An antibody Fv on the catalytic domain of a 2-hydroxyacid dehydrogenase: design notes

The surface covered by the binder is a mixed patch at one end of the target. Exposed strand edges offer backbone groups for hydrogen bonding, short helices add a few acidic and small residues, and the loops between them carry aromatic and positively charged side chains. The target is the catalytic domain of a D-isomer specific 2-hydroxyacid dehydrogenase from Thiohalomonas denitrificans. The binder is an antibody Fv, with one heavy and one light variable domain. All structures and outcomes below come from computation; nothing was measured at the bench.

Target sequence: MAMNVMVVDAGYLAGEADFPALEADRFGWSQYGETPVAEVPERCWRSHIVVTAATPLDAATLDALPKLKMVAVAGGECAHIDIEAAQSRGVAVCHVPETHPHKPADAERICHETVANINAFLRGEERNRVC

Starting design, heavy then light: VH: QVQLVQSGSEVKKPGASVKVSCKASGYSSTDAVFSWVRQAPGQGLEWMGWIIPESGYAKYGNNLQGRVTVTTDTSTATAYMEVRSLTSDDTAVYYCARWNVYDFDAILAVWGQGTLVTVSS VL: DVVMTQSPLSLPVTLGQPASISCRSSQSLVQFFGDAYLNWFQQRPGQSPRRLIYKASNRDSGVPDRFSGSGSGTTFTLKISRVEAEDVGIYYCMQDVTLPLTFGQGTKVEIK

In silico complex, binder last:
């Protein structure tokens, strides 16, 4: 199953956003340095997985993303995600506990753990789930 | 072979509204996204917008200035497009097109036959 | 909005000869797997548009193999290897990388 992964705000990470390759042979990966919240629907309407460090995903935004299956938070804080809206729509949400995307010391761990969370999701496993 | 059937042509006066329907025949999915595209006489194609049927989210082209509303009735596999406050510049053939959200390669692959809307005084 | 620019806008052709239409986008159309999200449509006189090519180079089912698409990034080409009388019409490129979906101006193909 081919999956489209979109990073909407890679520039928010205080180091370089160096995400390792996913385990699957067939996945697509695209990044933006930043995405204003109003542009998320314009850029992500074909995305299955959205990675966000700080870009909000509210209920209206989730409604604009018909293929979305998972939100991978690139950091520990999830206040920018409407968890109840994601849960009610069957959208998984994962994060990287005890990390901060604006701390350079955390950047490598955030990138590696974000990919690990996505790999687990693709295997049907739960890892670092908020919902 | 046409799989989308649109409502018939209409003649309207300036200031009126028009509502065009587009029904998917045969095996239609509630996951279909309906797009609307118009073509003024002798002109090119203009994407007007689309609606995601499960959520009801609609996105419009930037030139429509809030005059267009798209809706869907998933129980009948029918999409609707309404243009309000018509002017002669809205004279066009209005097409619906659709794609299934599970088929990434199907964007605008299926088109209706078109509905001519003529706006004249 | 992504601007799509076609060239030429009018293309008189001789039956049995090749034809080529160019399309340029104001930004790269490449995403995800390295695919370019560029489509080609044909509109015969009096008919609805018909998609010929998606993702720059993939023919839709039922499209004759004399039609081929190529290109990536911002520059794309539709070729007809041997033009037939039924190929008369207007051809449009369209990007579907980001919303709104945007079309080129169209290229009118006529037999001379």
């Amino acid at each position: 199953m081919a999956m489209n992964v979109m990073v909407v705000d890679a520039g928010y990470l205080a180091g370089e956003a160096d995400f390792p390759a996913l385990e699957a042979d067939r996945f697509g990966w695209s990044q933006y340095g930043e995405t204003p919240v109003a542009e998320v629907p314009e850029r992500c309407w074909r995305s299955h997985i959205v990675v966000t460090a700080a870009t909000p995903l509210d209920a209206a935004t989730l409604d604009a993303l018909p293929k979305l299956k998972m939100v991978a938070v690139a950091g520990g804080e999830c206040a920018h995600i409407d968890i109840e809206a994601a849960q009610s729509r069957g959208v998984a949400v994962c994060h990287v506990p005890e990390t901060h995307p604006h701390k350079p010391a955390d950047a490598e761990r955030i990138c590696h753990e974000t990919v690990a969370n996505i790999n687990a999701f693709l295997r049907g496993e739960e890892r670092n789930r908020v919902c | 072979q046409v799989q989308l059937v649109q409502s018939g042509s209409e003649v309207k006066k300036p200031g009126a509204s028009v509502k065009v329907s587009c029904k998917a025949s045969g095996y239609s999915s509630t996951d279909a996204v309906f797009s609307w595209v118009r073509q003024a006489p002798g002109q090119g194609l203009e994407w007007m917008g689309w609606i995601i049927p499960e959520s009801g989210y609609a996105k419009y082209g930037n030139n429509l200035q809030g005059r267009v509303t798209v809706t869907t009735d998933t129980s009948t596999a029918t999409a609707y497009m309404e243009v309000r406050s018509l002017t002669s510049d809205d004279t066009a053939v209005y097409y619906c097109a659709r794609w299934n959200v599970y088929d990434f390669d199907a964007i605008l692959a299926v088109w209706g036959q078109g509905t001519l809307v003529t706006v004249s005084s | 909005d992504v601007v799509m620019t076609q060239s030429p806008l009018s293309l008189p052709v001789t039956l049995g000869q090749p034809a080529s239409i160019s399309c340029r986008s104001s930004q790269s159309l490449v995403q995800f797997f390295g695919d370019a999200y560029l489509n080609w449509f044909q509109q015969r006189p009096g008919q609805s548009p018909r998609r010929l090519i998606y993702k720059a180079s993939n023919r839709d089912s039922g499209v004759p193999d004399r039609f081929s698409g190529s290109g990536s990034g911002t520059t794309f080409t539709l070729k007809i290897s041997r033009v037939e009388a039924e190929d008369v019409g207007i051809y449009y490129c369209m990007q579907d990388v980001t919303l709104p979906l945007t079309f080129g101006q169209g290229t009118k193909v006529e037999i001379k």

Residues are numbered sequentially along each chain, not by an antibody scheme. In the starting model, light F32 and F33 in CDR-L1 lay along the target's strands, with F32 hydrogen bonding to W29 and S30 through its backbone. Light L99 in CDR-L3 paired backbone to backbone with the target's E42 and packed on W45. The heavy chain covered the helices and the loop beyond: S55 met D63, K59 formed a salt bridge with E42, and I52 packed on A64 and P66. This design was the first reference.

The first step was F to R at position 32 of the light chain. It is predicted to impair binding severely, so the reference stayed. F32 had packed on the target's N4, V5, M6, G28, S30 and R46 besides its backbone bonds. The model found no dependable placement for R32. A likely reason is that a charged side chain suits this largely packed site poorly, with the target's own R46 close by.

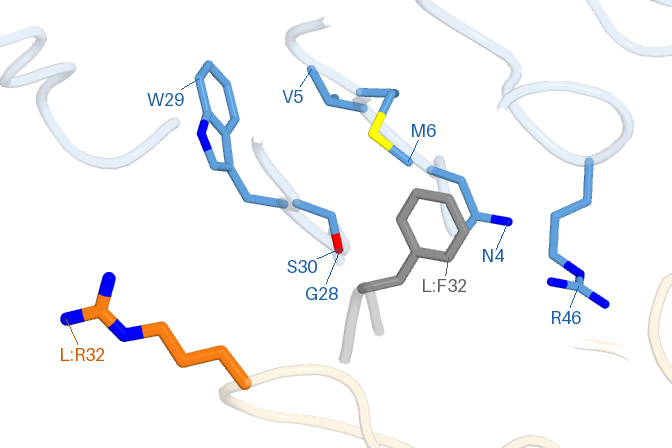
Light F32R laid onto the earlier design's pose, with the old side chain in gray, the new one in orange and target residues including V5, M6, W29 and R46 in blue. Each close-up shows one of several predicted models, with close polar atoms joined by dashes; only those that persist from model to model count as bonds in the text.

Next came F to Q at position 33 of the light chain. The mutation is expected to hurt, and the reference was kept. F33 had packed on the target's A2, M3, R26, F27 and G28, whereas Q33 packed only on W29. Light L99 also lost its backbone pairing with E42, and light Q31 its hydrogen bond to Y32. The smaller, polar side chain probably could not replace the aromatic packing.

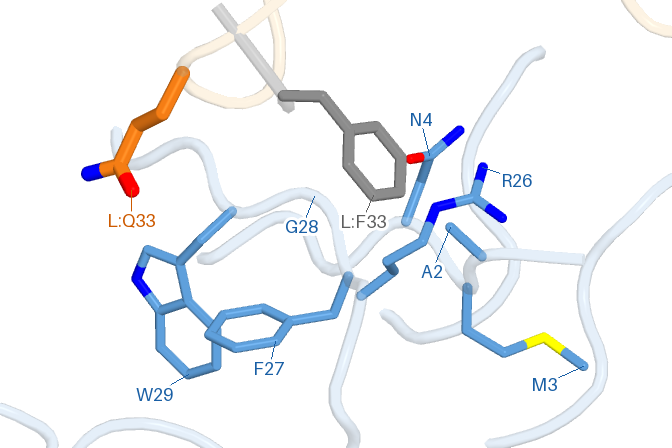
Light F33Q beside target residues A2, M3, R26, F27 and W29.

The following step paired two light-chain mutations, F to M at position 32 and F to D at position 33. The modelled interface deteriorates badly, and neither was carried forward. Both aromatic rings were gone, and neither new residue could be placed reliably against the strands. Losing that much aromatic surface at once may be the cause, but the pair does not show which mutation did more harm.

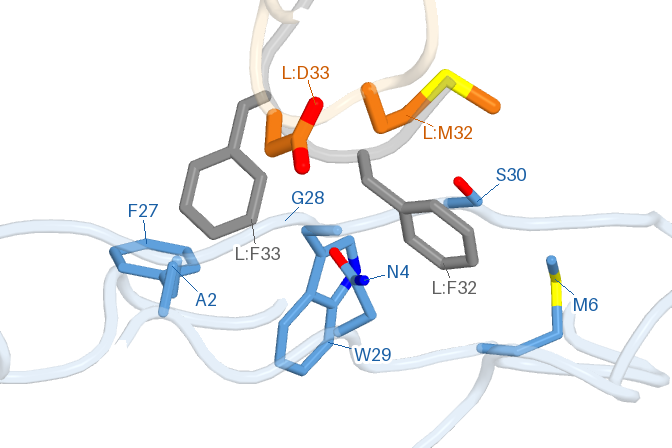
Light F32M and F33D near target residues M6, F27, G28, W29 and S30.

Another double step put F to V at position 32 and F to Y at position 33, both in the light chain. Together they are predicted to be very harmful, and the reference did not change. V32 kept only marginal contact with the target's F27, G28 and W29, losing the backbone bonds F32 had made, while Y33 packed on F27 alone. New contacts to W45 from light V97 and L101 did not make up for this. Valine is much smaller than phenylalanine, which may explain the lost contact at position 32, though the two effects cannot be separated.

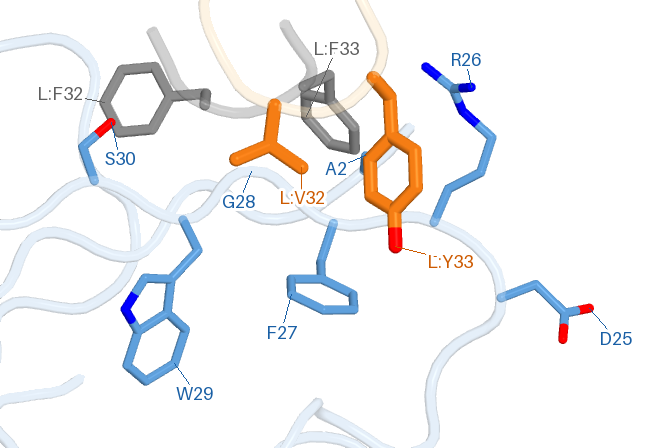
Light F32V and F33Y near target residues R26, F27, G28, W29 and S30.

Position 33 of the light chain was then changed alone, F to R. Binding is predicted to be impaired, and the reference stood. R33 still packed on the target's F27 but sat close to R26, which has the same positive charge. Repulsion between the two is the likely reason. Elsewhere, heavy V101 lost its backbone hydrogen bond to K67.

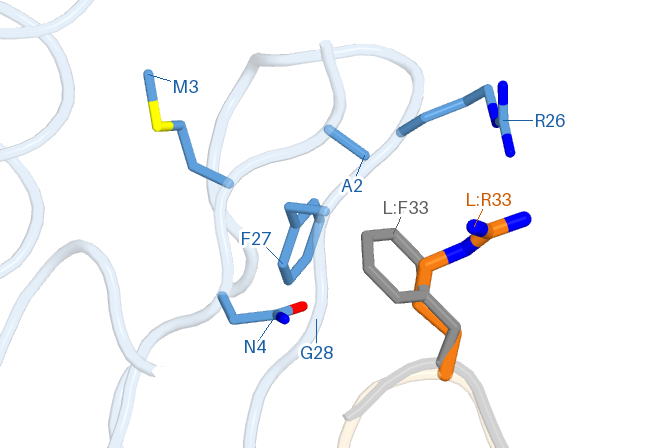
Light F33R beside target residues A2, R26, F27 and G28.

The same light-chain position was next taken from F to S. This is expected to hurt a great deal, and the mutation was dropped. S33 did form hydrogen bonds with the target's W29, through both its backbone and its side chain, but F32 lost its own backbone pairing with W29. The packing of F33 on A2, M3, R26, F27 and G28 also went. Serine is probably too small to fill the space the ring had occupied.

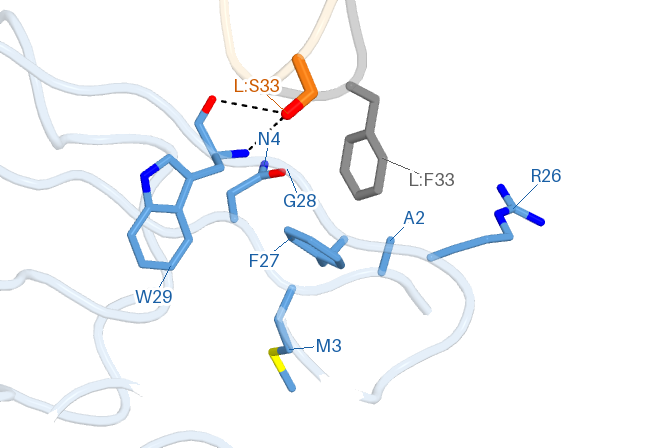
Light F33S beside target residues A2, M3, R26, F27 and W29.

Attention moved to CDR-L3 with L to I at position 99 of the light chain. The mutation is predicted to be harmful, and L99 remained in the reference. I99 kept every contact listed for L99: the backbone pairing with the target's E42 and the packing on E42 and W45. The contacts therefore do not explain the loss. The two side chains differ only in where they branch, so a subtle matter of shape is possible.

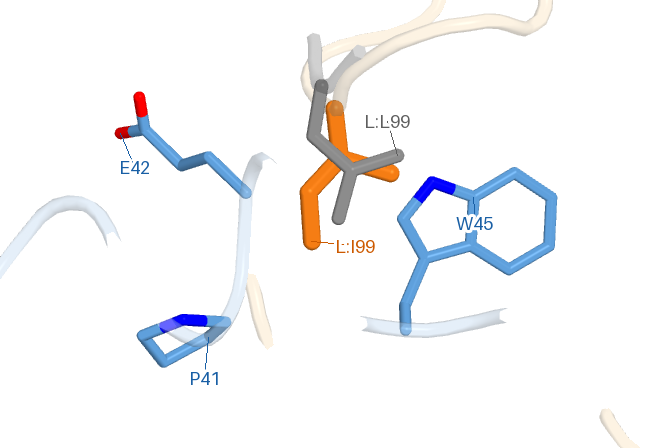
Light L99I beside target residues P41, E42 and W45.

On the heavy chain, position 104 in CDR-H3 went from F to E. Here the modelled interface improves, and E104 entered the reference. F104 had packed on the target's H48 and K67; E104 instead formed salt bridges with R46 and K67. An acidic side chain facing two basic ones is a plausible reason for the gain, which came even though heavy V101 lost its backbone hydrogen bond to K67.

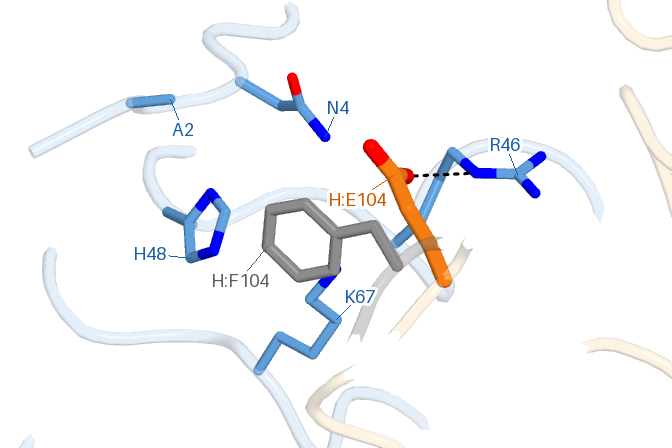
Heavy F104E beside target residues R46, H48 and K67.

Position 33 of the heavy chain, in CDR-H1, was then changed from V to I. The mutation is predicted to be helpful, and it was added to the reference. Neither V33 nor I33 had a steady contact with the target in these models, so the contacts do not account for the improvement. Isoleucine is slightly larger, and may simply fill space a little better near the interface.

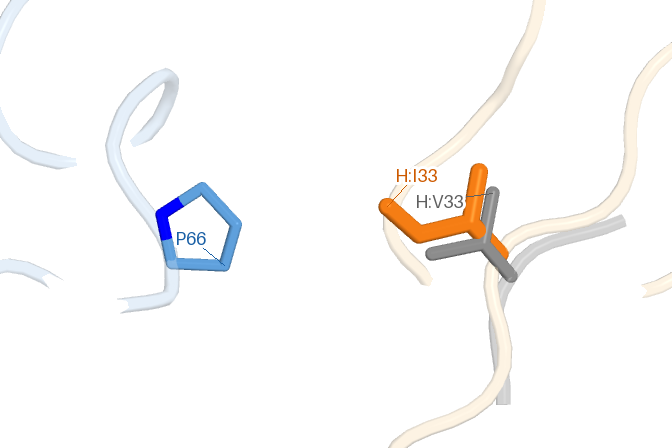
Heavy V33I near target residue P66.

The next step was Y to E at position 37 of the light chain, in CDR-L1. It is predicted to impair binding severely, and Y37 was retained. Y37 had packed on the target's R46, and E37 traded that for a salt bridge with the same residue. Light D96 already gave R46 an acidic partner, so another charge may have added less than the lost aromatic ring had supplied. Light Q31 also lost its contacts with S30 and Y32.

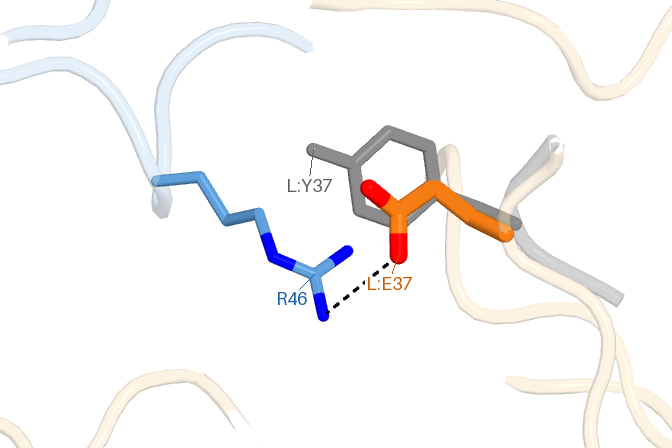
Light Y37E beside target residue R46.

Light position 99 was revisited, now from L to R. The modelled interface deteriorates sharply, and the reference was unchanged. R99 formed a salt bridge with the target's E42, bonded to the backbone of P41 and still packed on W45. Heavy K59, however, lost its own salt bridge with E42. The new arginine seems to have competed for an acidic residue that was already paired.

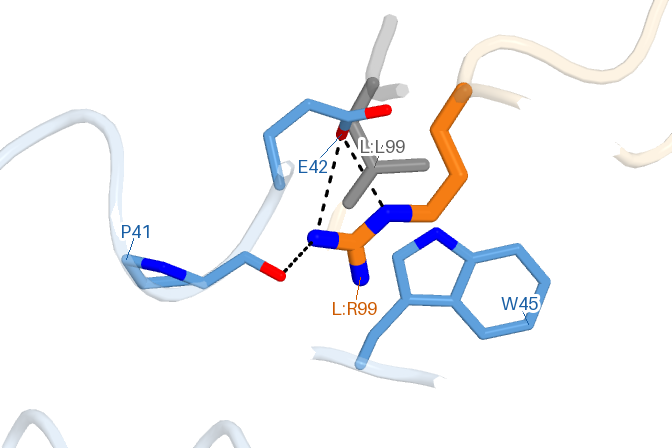
Light L99R beside target residues P41, E42 and W45.

Two light-chain mutations were then made together, F to E at position 33 and T to I at position 98. The pair is expected to help, and both joined the reference. E33 formed a salt bridge with the target's R26 while still packing on F27. T98 had used its side chain to hydrogen bond to the backbone of E42; I98 packed on E42 instead. The opposite charges of E33 and R26 offer a likely reason, but no step tested either mutation alone, so the credit remains shared.

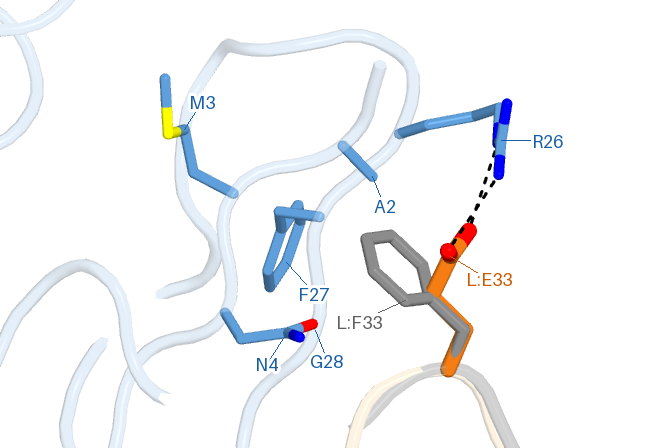
Light F33E beside target residues A2, M3, R26, F27 and G28.

With that reference, light position 99 was changed from L to M. Binding is predicted to be much weaker, and the mutation was not kept. M99 still packed on the target's E42 and W45 but lost the backbone pairing with E42. The salt bridge between light E33 and R26 disappeared as well. Methionine is more flexible than leucine, which may make this stretch of the loop harder to hold in place.

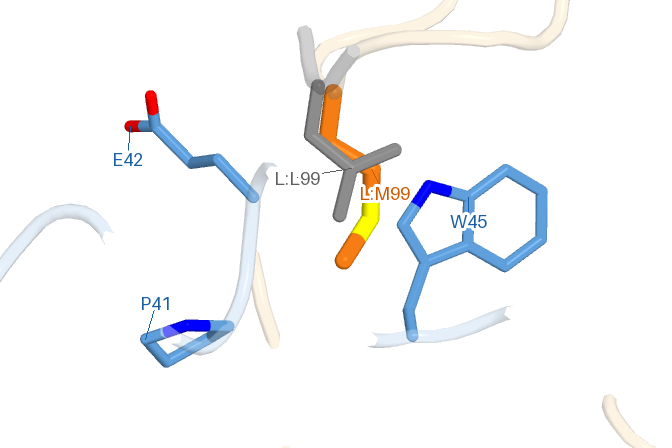
Light L99M beside target residues P41, E42 and W45.

In CDR-H2, position 52 of the heavy chain went from I to P. The mutation is predicted to be strongly harmful, and I52 stayed. I52 had packed on the target's A64 and P66, while P52 only grazed D63 and P66. Proline is smaller and more rigid than isoleucine, so it probably filled this greasy spot less well.

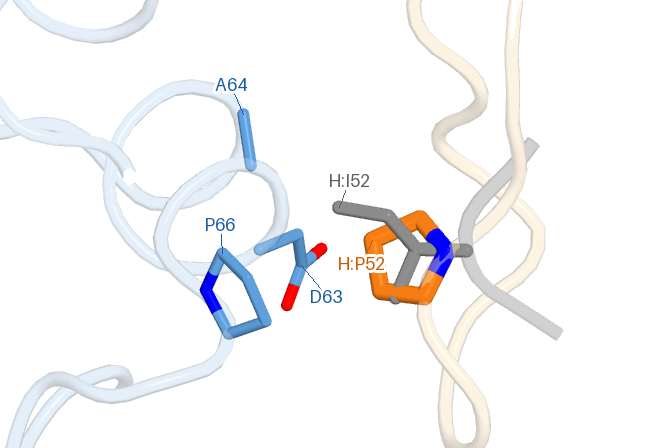
Heavy I52P beside target residues D63, A64 and P66.

Light position 99 was tried once more, from L to G. This is expected to hurt badly, and the reference held. G99 had little left to touch E42 with and no longer reached W45. The backbone pairing of light F32 with W29 and the salt bridge of E33 with R26 were lost too. Removing the side chain altogether is the simplest explanation.

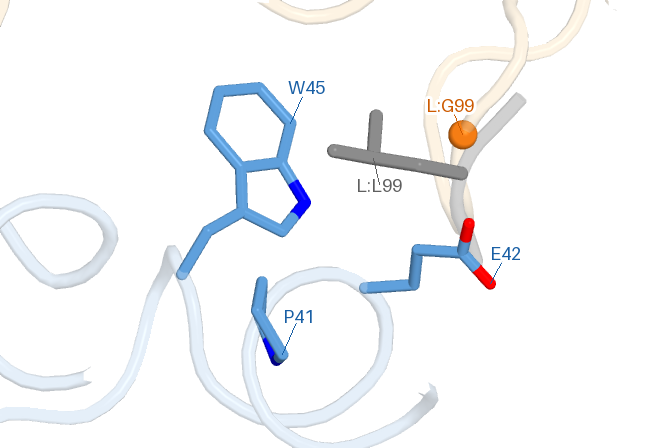
Light L99G beside target residues P41, E42 and W45.

Heavy position 55, also in CDR-H2, was changed from S to G. The modelled interface deteriorates greatly, and S55 was retained. The side chain of S55 had hydrogen bonded to the backbone of the target's D63 and packed on that residue; G55 made only faint contact. Glycine has no side chain with which to form such a bond, which fits the loss.

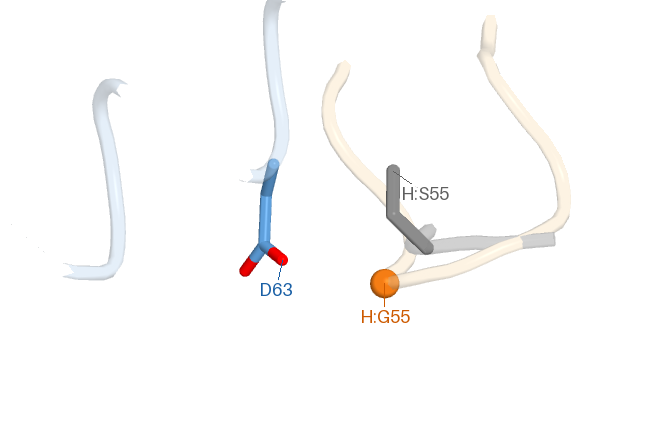
Heavy S55G beside target residue D63.

The best design overall was therefore the reference carrying heavy F104E and V33I with light F33E and T98I. It is predicted to bind far better than the starting design. In its final model, heavy I33 packed on the target's P66, and light E33 kept its salt bridge with R26. Heavy E104 packed on M1, without the salt bridges seen when it was introduced, so that explanation remains tentative.

Best design, heavy then light: VH: QVQLVQSGSEVKKPGASVKVSCKASGYSSTDAIFSWVRQAPGQGLEWMGWIIPESGYAKYGNNLQGRVTVTTDTSTATAYMEVRSLTSDDTAVYYCARWNVYDEDAILAVWGQGTLVTVSS VL: DVVMTQSPLSLPVTLGQPASISCRSSQSLVQFEGDAYLNWFQQRPGQSPRRLIYKASNRDSGVPDRFSGSGSGTTFTLKISRVEAEDVGIYYCMQDVILPLTFGQGTKVEIK

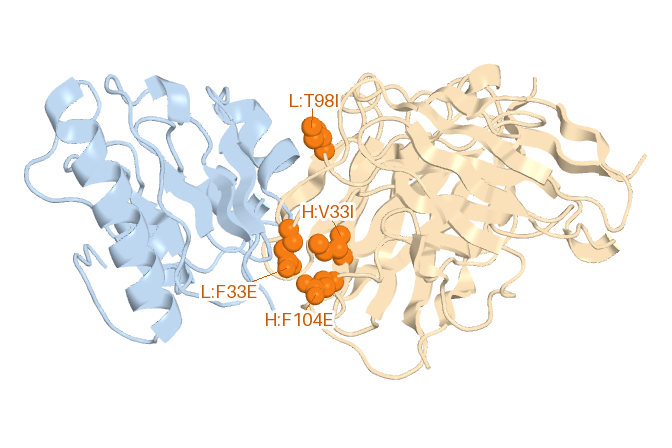
The whole final complex, with the target in pale blue, the binder in pale orange and the side chains that differ from the start as orange spheres.

Taken together, the predictions favor a binder that keeps a large aromatic residue at light 32, lying against the target's strands and bonding to W29 and S30 through its backbone. Arginine there was harmful alone, and methionine and valine failed in pairs. Light 33 appears to suit glutamate, facing R26, although that gain came together with T98I; arginine, glutamine and serine were all worse than phenylalanine, and aspartate was only tried beside F32M. Light 99 favors leucine specifically, since isoleucine, methionine, arginine and glycine all lost ground, even where contacts survived. Light 37 favors tyrosine over an acid against R46. On the heavy chain, the predictions favor isoleucine at 52 against A64 and P66, serine at 55 for the backbone of D63, and glutamate over phenylalanine at 104, near basic R46 and K67. Isoleucine at heavy 33 helped for reasons the contacts leave open. What to avoid is positive charge near R26, a second partner competing for E42, and small or rigid replacements where a side chain already fills the surface. A new salt bridge was no guarantee of a better prediction when it cost packing or an existing pair.